Side-chain swaps in a minibinder against a Desulfovibrio Hpt domain-containing protein

Target, the Hpt domain-containing protein: MNGDVVERIDADLAELVDRFLECSRRDQEELERALELGDMETARRIGHSAKGAGAAYGFLGLRDLGRELETAAGRGETESVRALALRLRGYLENVRVEYA

Starting binder, 90 residues: MSKEQKEDLENFADFIFEFEKNWEKYKSPEEVKNEILKRLSSPLSKKKIKKYFKEFNKKLKEMDLDFDSLDLLELPKYYKILKKELEAAS

Computed backbone of the complex, before any changes:
């Protein structure tokens, strides 16, 4: 069964992708710390950045998670944000890139 | 592509990642454009960046959108286009 998330990325962006994913993983770690502190504003900002940067690179799963995260954090929905943080961790651990 | 143009692309990439962390501090497309231009040396790179932001501002006006629509500013796409145009010119 195919459980991996495959993102199709413009080959012209290939040289930025490793750094982008590294930055995204650091953002995910920051999100977990923000949750420990109850800091929904930081969670909202991370969600907004993931939404925008995900869309810009073509990481559509990241864009969608970022959108949900921004919305939930902006509403103070702490348990939803916690669930989304877990989904984001799984996404970043399993995402595969195909260049086109 | 010249050494200067390659460095421009590297400096632009650095700004892209900085912007993804710090987007809230920019209050207008002009502030973003000006920060990018400070980091570039090649006249061709600067000319292209100015053109991209001119087209972006025209698009915002046509769509009747405010700058608060920063999620429409897709800097990685400008990076891609700039890279291609610098390669074509060399």
């Amino acid at each position: 069964m195919n459980g991996d998330v495959v993102e199709r990325i413009d080959a012209d962006l290939a040289e930025l992708v490793d750094r982008f994913l590294e930055c995204s993983r650091r953002d995910q770690e920051e999100l977990e710390r923000a949750l420990e502190l109850g800091d929904m504003e930081t969670a909202r900002r991370i969600g907004h950045s993931a939404k925008g940067a995900g869309a810009a690179y073509g990481f559509l799963g990241l864009r969608d998670l970022g959108r949900e995260l921004e919305t939930a954090a902006g509403r103070g929905e702490t348990e939803s944000v916690r669930a989304l943080a877990l989904r984001l961790r799984g996404y970043l651990e399993n995402v595969r890139v195909e260049y086109a | 592509m010249s050494k200067e143009q390659k460095e421009d692309l590297e400096n632009f990439a650095d700004f892209i990642f900085e912007f993804e962390k710090n987007w809230e501090k920019y209050k207008s497309p002009e502030e973003v454009k000006n920060e990018i231009l400070k980091r570039l040396s090649s006249p061709l790179s600067k000319k292209k960046i100015k053109k991209y932001f001119k087209e972006f501002n025209k698009k915002l006006k046509e769509m009747d959108l405010d700058f608060d629509s920063l999620d429409l500013l897709e800097l990685p796409k400008y990076y891609k286009i700039l890279k291609k145009e610098l390669e074509a010119a060399s």

The site is almost entirely helical. It combines a nonpolar patch (target L13, L16, F20, A53, A56 and Y57) with acidic residues such as D10, D12 and E15 and a polar stretch that includes R44, R45, H48 and S49. The binder meets it with helices 1 and 4. All structures and outcomes here are computed, with predicted complexes judged at their interface, and none is measured. Each mutant is made from the current lead, initially the starting binder, and compared with it.

The first mutant swaps W to F at position 23 in binder helix 1, where the tryptophan rests against target H48 and hydrogen-bonds to S49. It scores far below the starting binder and is dropped. Phenylalanine touches both residues but has no ring NH, and the lost hydrogen bond probably contributes to the decline.

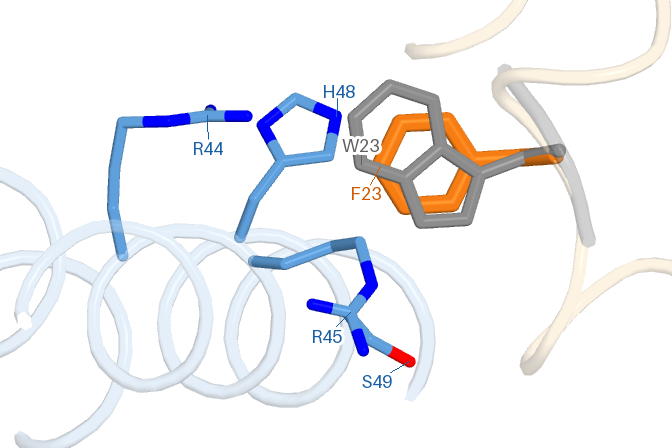
W to F at binder position 23 near target R45, H48 and S49, with the old side chain in gray, the new one in orange and target residues in blue. Only one of the repeated predictions is pictured each time, with dashes for its possible hydrogen bonds; some don't hold up in repeat predictions, and the text doesn't count them.

In helix 4, Y to W at position 79 replaces a tyrosine that lies against target E15 and L16 and hydrogen-bonds to E15. The modelled interaction gets stronger, and this mutant becomes the current lead. Tryptophan keeps both neighbors without the hydrogen bond. Its broader ring may cover L16 and the nonpolar stem of E15 well enough to outweigh that loss.

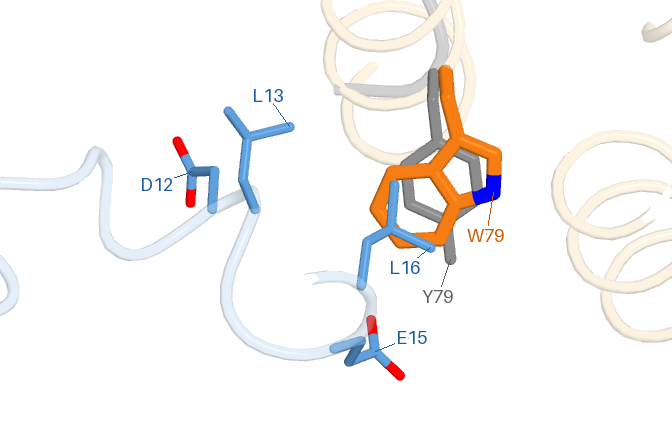
Y to W at binder position 79, with target D12, L13, E15 and L16.

W to S at position 23 removes a ring that, in the current lead, contacts target R45 and H48 and bonds to S49. The mutant comes out behind in the prediction. Serine only grazes H48, and binder E24 loses contact with R45, although binder E20 gains a hydrogen bond to Y57 and binder P76 reaches L13. Both replacements at 23 lose the bond to S49, suggesting that tryptophan suits this spot by combining reach with a donor.

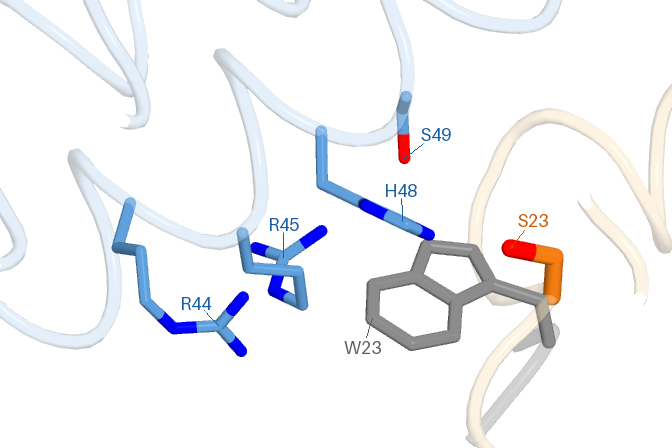
W to S at binder position 23, with target R44, R45, H48 and S49.

M to S at position 63 alters a helix 3 residue with no lasting target contact. The score is essentially unchanged, so the methionine stays. Serine makes no contact either, which fits a position outside the interface.

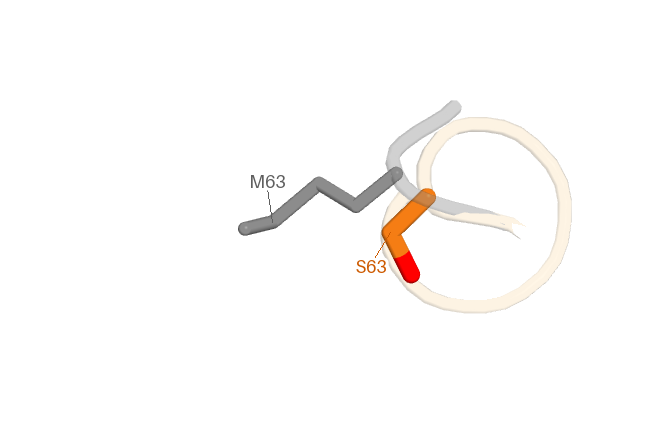
M to S at binder position 63, with no target residue near enough to draw.

F to V at position 17, in helix 1, changes a ring nestled among target L16, R19, F20 and C23. This mutant is predicted to bind more weakly. Valine retains R19 and C23 but misses L16 and F20, so it is probably too short to cover the nonpolar patch. A new hydrogen bond from binder E20 to target Y57 does not make up the difference.

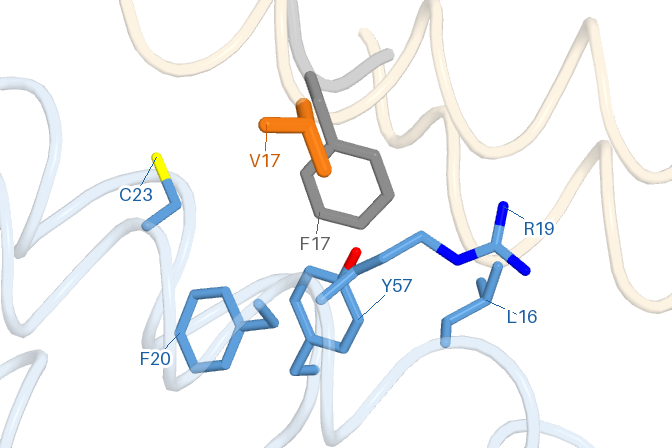
F to V at binder position 17, with target L16, R19, F20, C23 and Y57.

In helix 4, K to Y at position 80 replaces a lysine that forms a salt bridge with target D10 and lies along D12 and L13. The swap is expected to hurt badly. Tyrosine touches and hydrogen-bonds to D12, but the D10 bridge and L13 contact disappear. Binder K21 also loses its bridge to target E30, and binder K84 fits less closely against D12. This acidic corner seems to prefer a flexible, positive side chain.

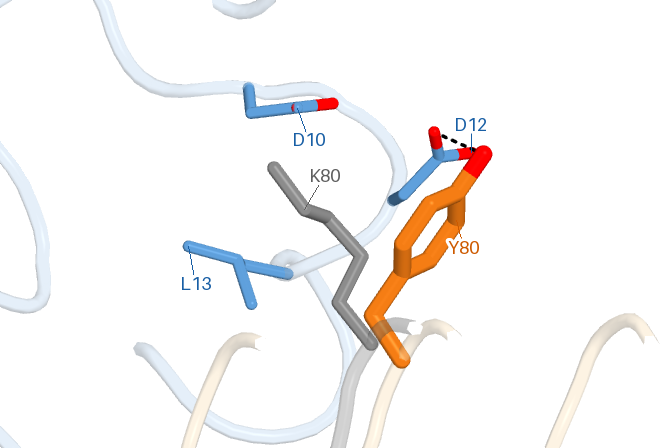
K to Y at binder position 80, with target D10, D12 and L13.

W to I at position 79 exchanges the ring covering target E15 and L16 for a branched aliphatic group. The mutant scores far below the current lead. The prediction cannot place the binder reliably, so there are no new contacts to interpret. Taken with the tyrosine result, this suggests that the position needs a broad aromatic surface and that hydrophobicity alone is insufficient.

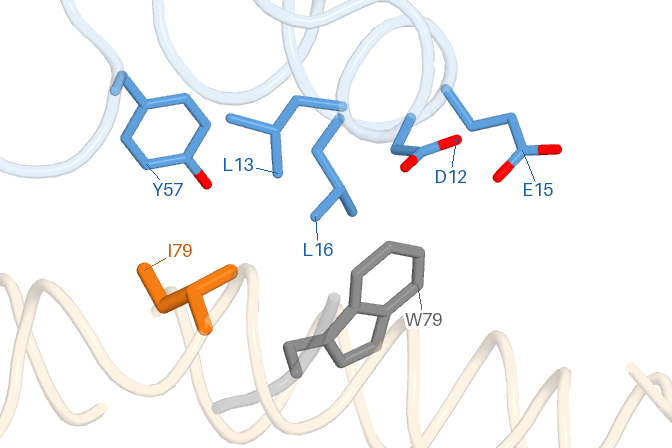
W to I at binder position 79, with target D12, L13, E15, L16 and Y57.

P to I at position 76 changes a helix 4 proline seated against target A56 and Y57. The modelled interaction gets much weaker. Isoleucine keeps those contacts and adds L13, while binder L72 and L73 reach A56. However, binder W23 loses its bond to S49, binder K21 loses its bridge to E30, and binder E20 approaches the like-charged target D27. The bulkier residue may shift the whole binder, gaining local contacts at the expense of helix 1.

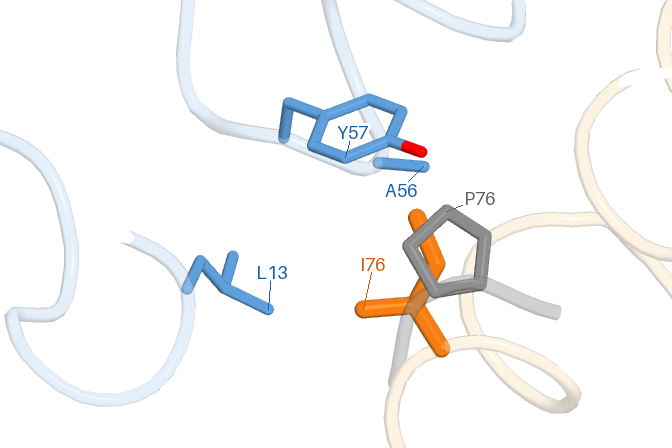
P to I at binder position 76, with target L13, A56 and Y57.

Next door, K to E at position 77 reverses the charge of a residue that only brushes target A56. The mutant comes out level in the prediction and is not kept. Glutamate has no stable target contact, and neither charge appears to matter here.

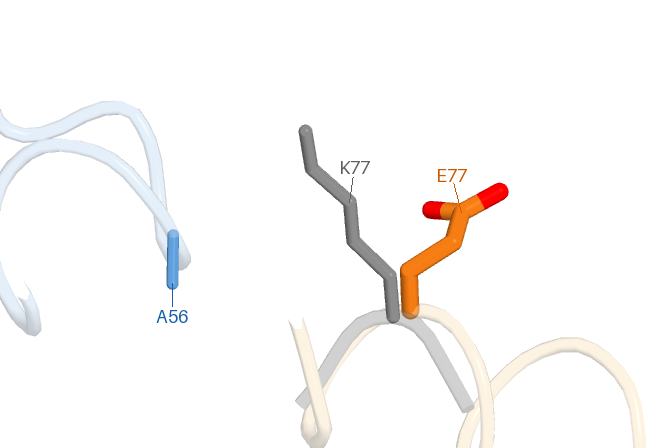
K to E at binder position 77, with target A56.

K to D at position 83, further along helix 4, reverses the charge of a lysine that forms a salt bridge with target E15. This mutant is predicted to bind far more weakly. No trustworthy binding arrangement emerges. A plausible cause is that aspartate both removes the bridge and brings negative charge to an acidic surface.

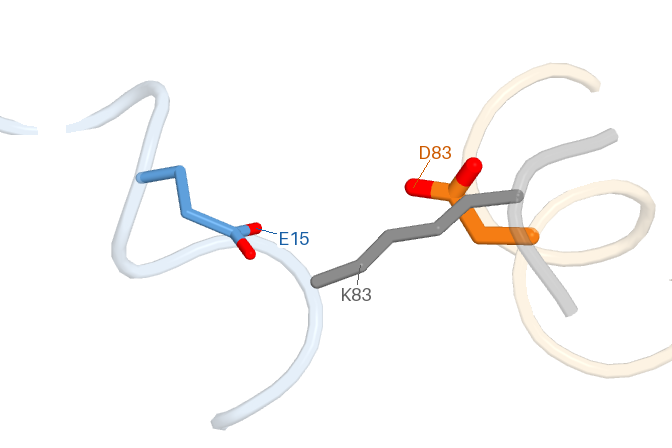
K to D at binder position 83, with target E15.

N to D at position 34 adds a charge in helix 2, where the asparagine makes no persistent contact with the target. The mutant scores about the same as the current lead, which stays in place. Aspartate is likewise uninvolved, and binder F17 slips away from target C23 at no evident cost.

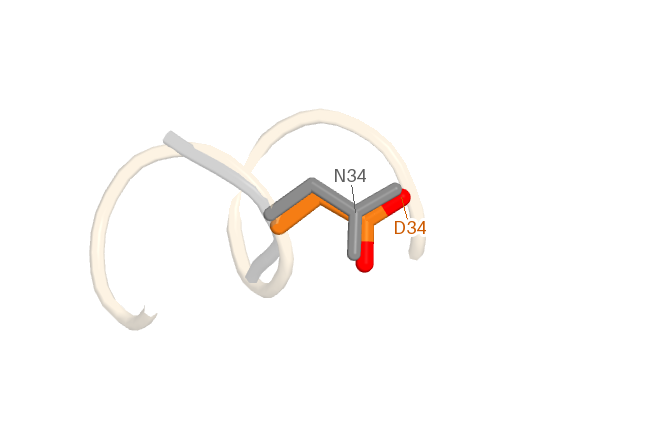
N to D at binder position 34, with no target residue near enough to draw.

D to Y at position 71, in helix 4, replaces an aspartate that hydrogen-bonds to target H48. The mutant comes out ahead in the prediction and becomes the current lead, carrying W79 with it. Tyrosine itself makes no sustained target contact. Binder L73 now meets target A56, and binder F17 leaves C23. Helix 4 may settle better, but the contacts do not clearly explain the gain.

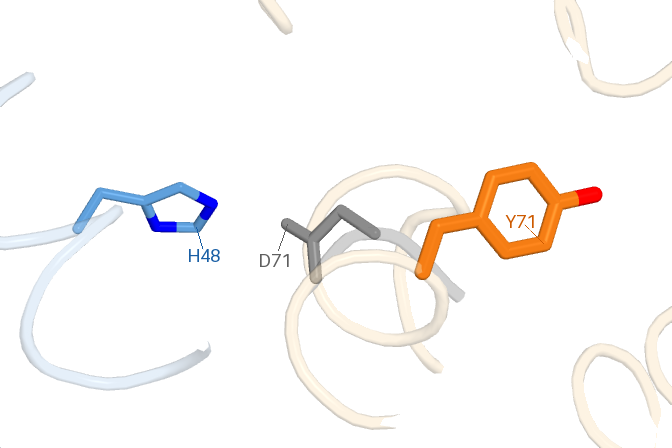
D to Y at binder position 71, with target H48.

L to Y at position 72 enlarges the neighboring leucine, which fits against target H48 and G52. The swap is expected to hurt considerably. Tyrosine holds neither contact, and the binder also loses the K21 bridge to target E30, the W23 contact with R45 and the L73 contact with A55. Glycine lets a partner approach the target backbone closely, and the larger ring probably cannot fit that spot as leucine does.

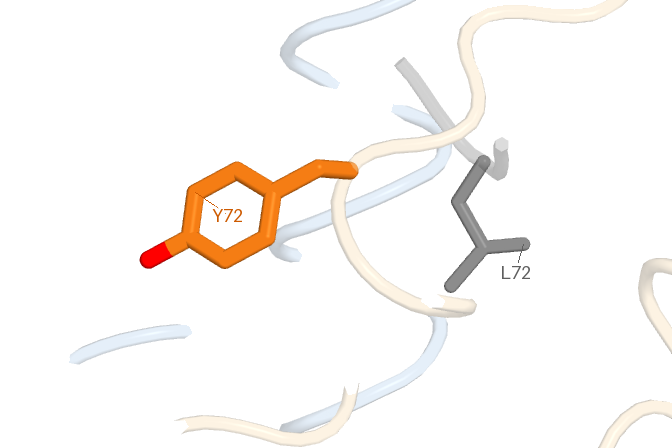
L to Y at binder position 72, with the old binder overlaid on the new pose and no target residue near enough to draw.

F to Q at position 17 puts a polar side chain where the ring meets target L16, R19 and F20. The modelled interaction gets weaker. Glutamine only skims R19 and C23, and binder K80 and K84 lose close contact with target L13 and D12, respectively. The bond from binder E20 to target Y57 appears again. Like valine, glutamine misses L16 and F20, which points to those contacts as the value of phenylalanine.

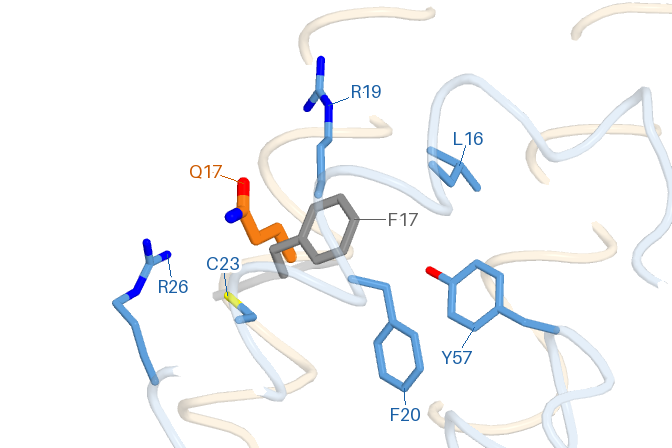
F to Q at binder position 17, with target L16, R19, F20, C23, R26 and Y57.

A to I at position 13 enlarges a helix 1 residue that is only just in reach of target L16. The mutant scores below the current lead. Isoleucine does make fuller contact with L16, so the contacts leave the result unexplained. Crowding or the lower helix propensity of isoleucine could be responsible.

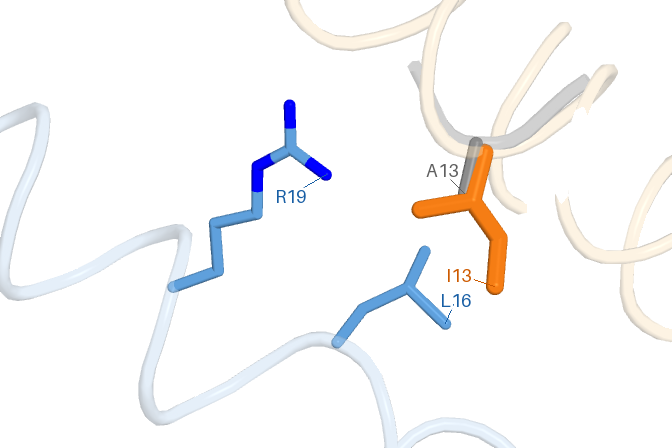
A to I at binder position 13, with target L16 and R19.

D to Q at position 14 neutralizes the helix 1 aspartate that forms a salt bridge with target R19. The mutant is predicted to bind more weakly. Glutamine finds no stable partner, suggesting that R19 needs an opposite charge and that polarity alone will not do.

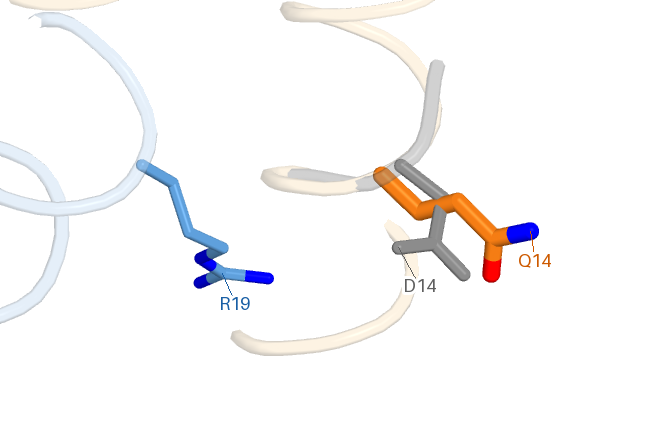
D to Q at binder position 14, with target R19.

The best design overall carries Y to W at position 79 and D to Y at position 71. It scores far above the starting binder, and its interface is predicted with confidence.

Final binder: MSKEQKEDLENFADFIFEFEKNWEKYKSPEEVKNEILKRLSSPLSKKKIKKYFKEFNKKLKEMDLDFDSLYLLELPKYWKILKKELEAAS

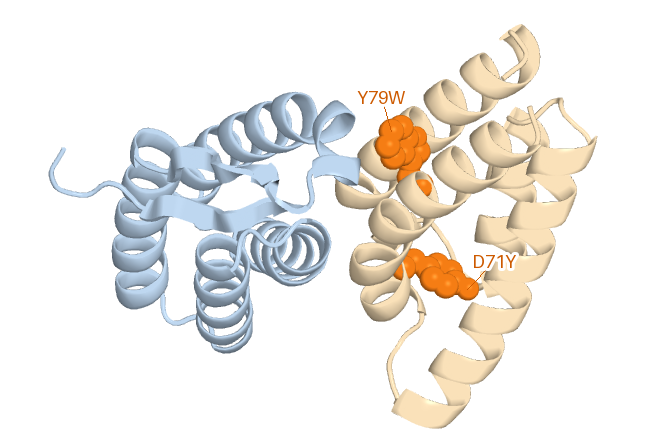
The final complex, with the target in pale blue, the binder in pale orange and the side chains that differ from the start as orange spheres.

Against this target, the predictions favor large aromatics at three binder positions: F17 over target L16 and F20, W79 over E15 and L16, and W23 against R45 and H48 with a hydrogen bond to S49. They favor complementary charges around these rings, with binder K80 and K83 facing target D10 and E15, and binder D14 facing R19. Binder K84, K21 and E24 also form salt bridges, to target D12, E30 and R44, but are untested. Tyrosine is preferred to aspartate at binder position 71 for reasons that remain unclear, while the swaps at 34, 63 and 77 make little difference.

The predictions disfavor shrinking the three aromatics, removing the tested salt bridges, and adding bulk at binder A13, L72 or P76, even when the larger side chain gains a contact.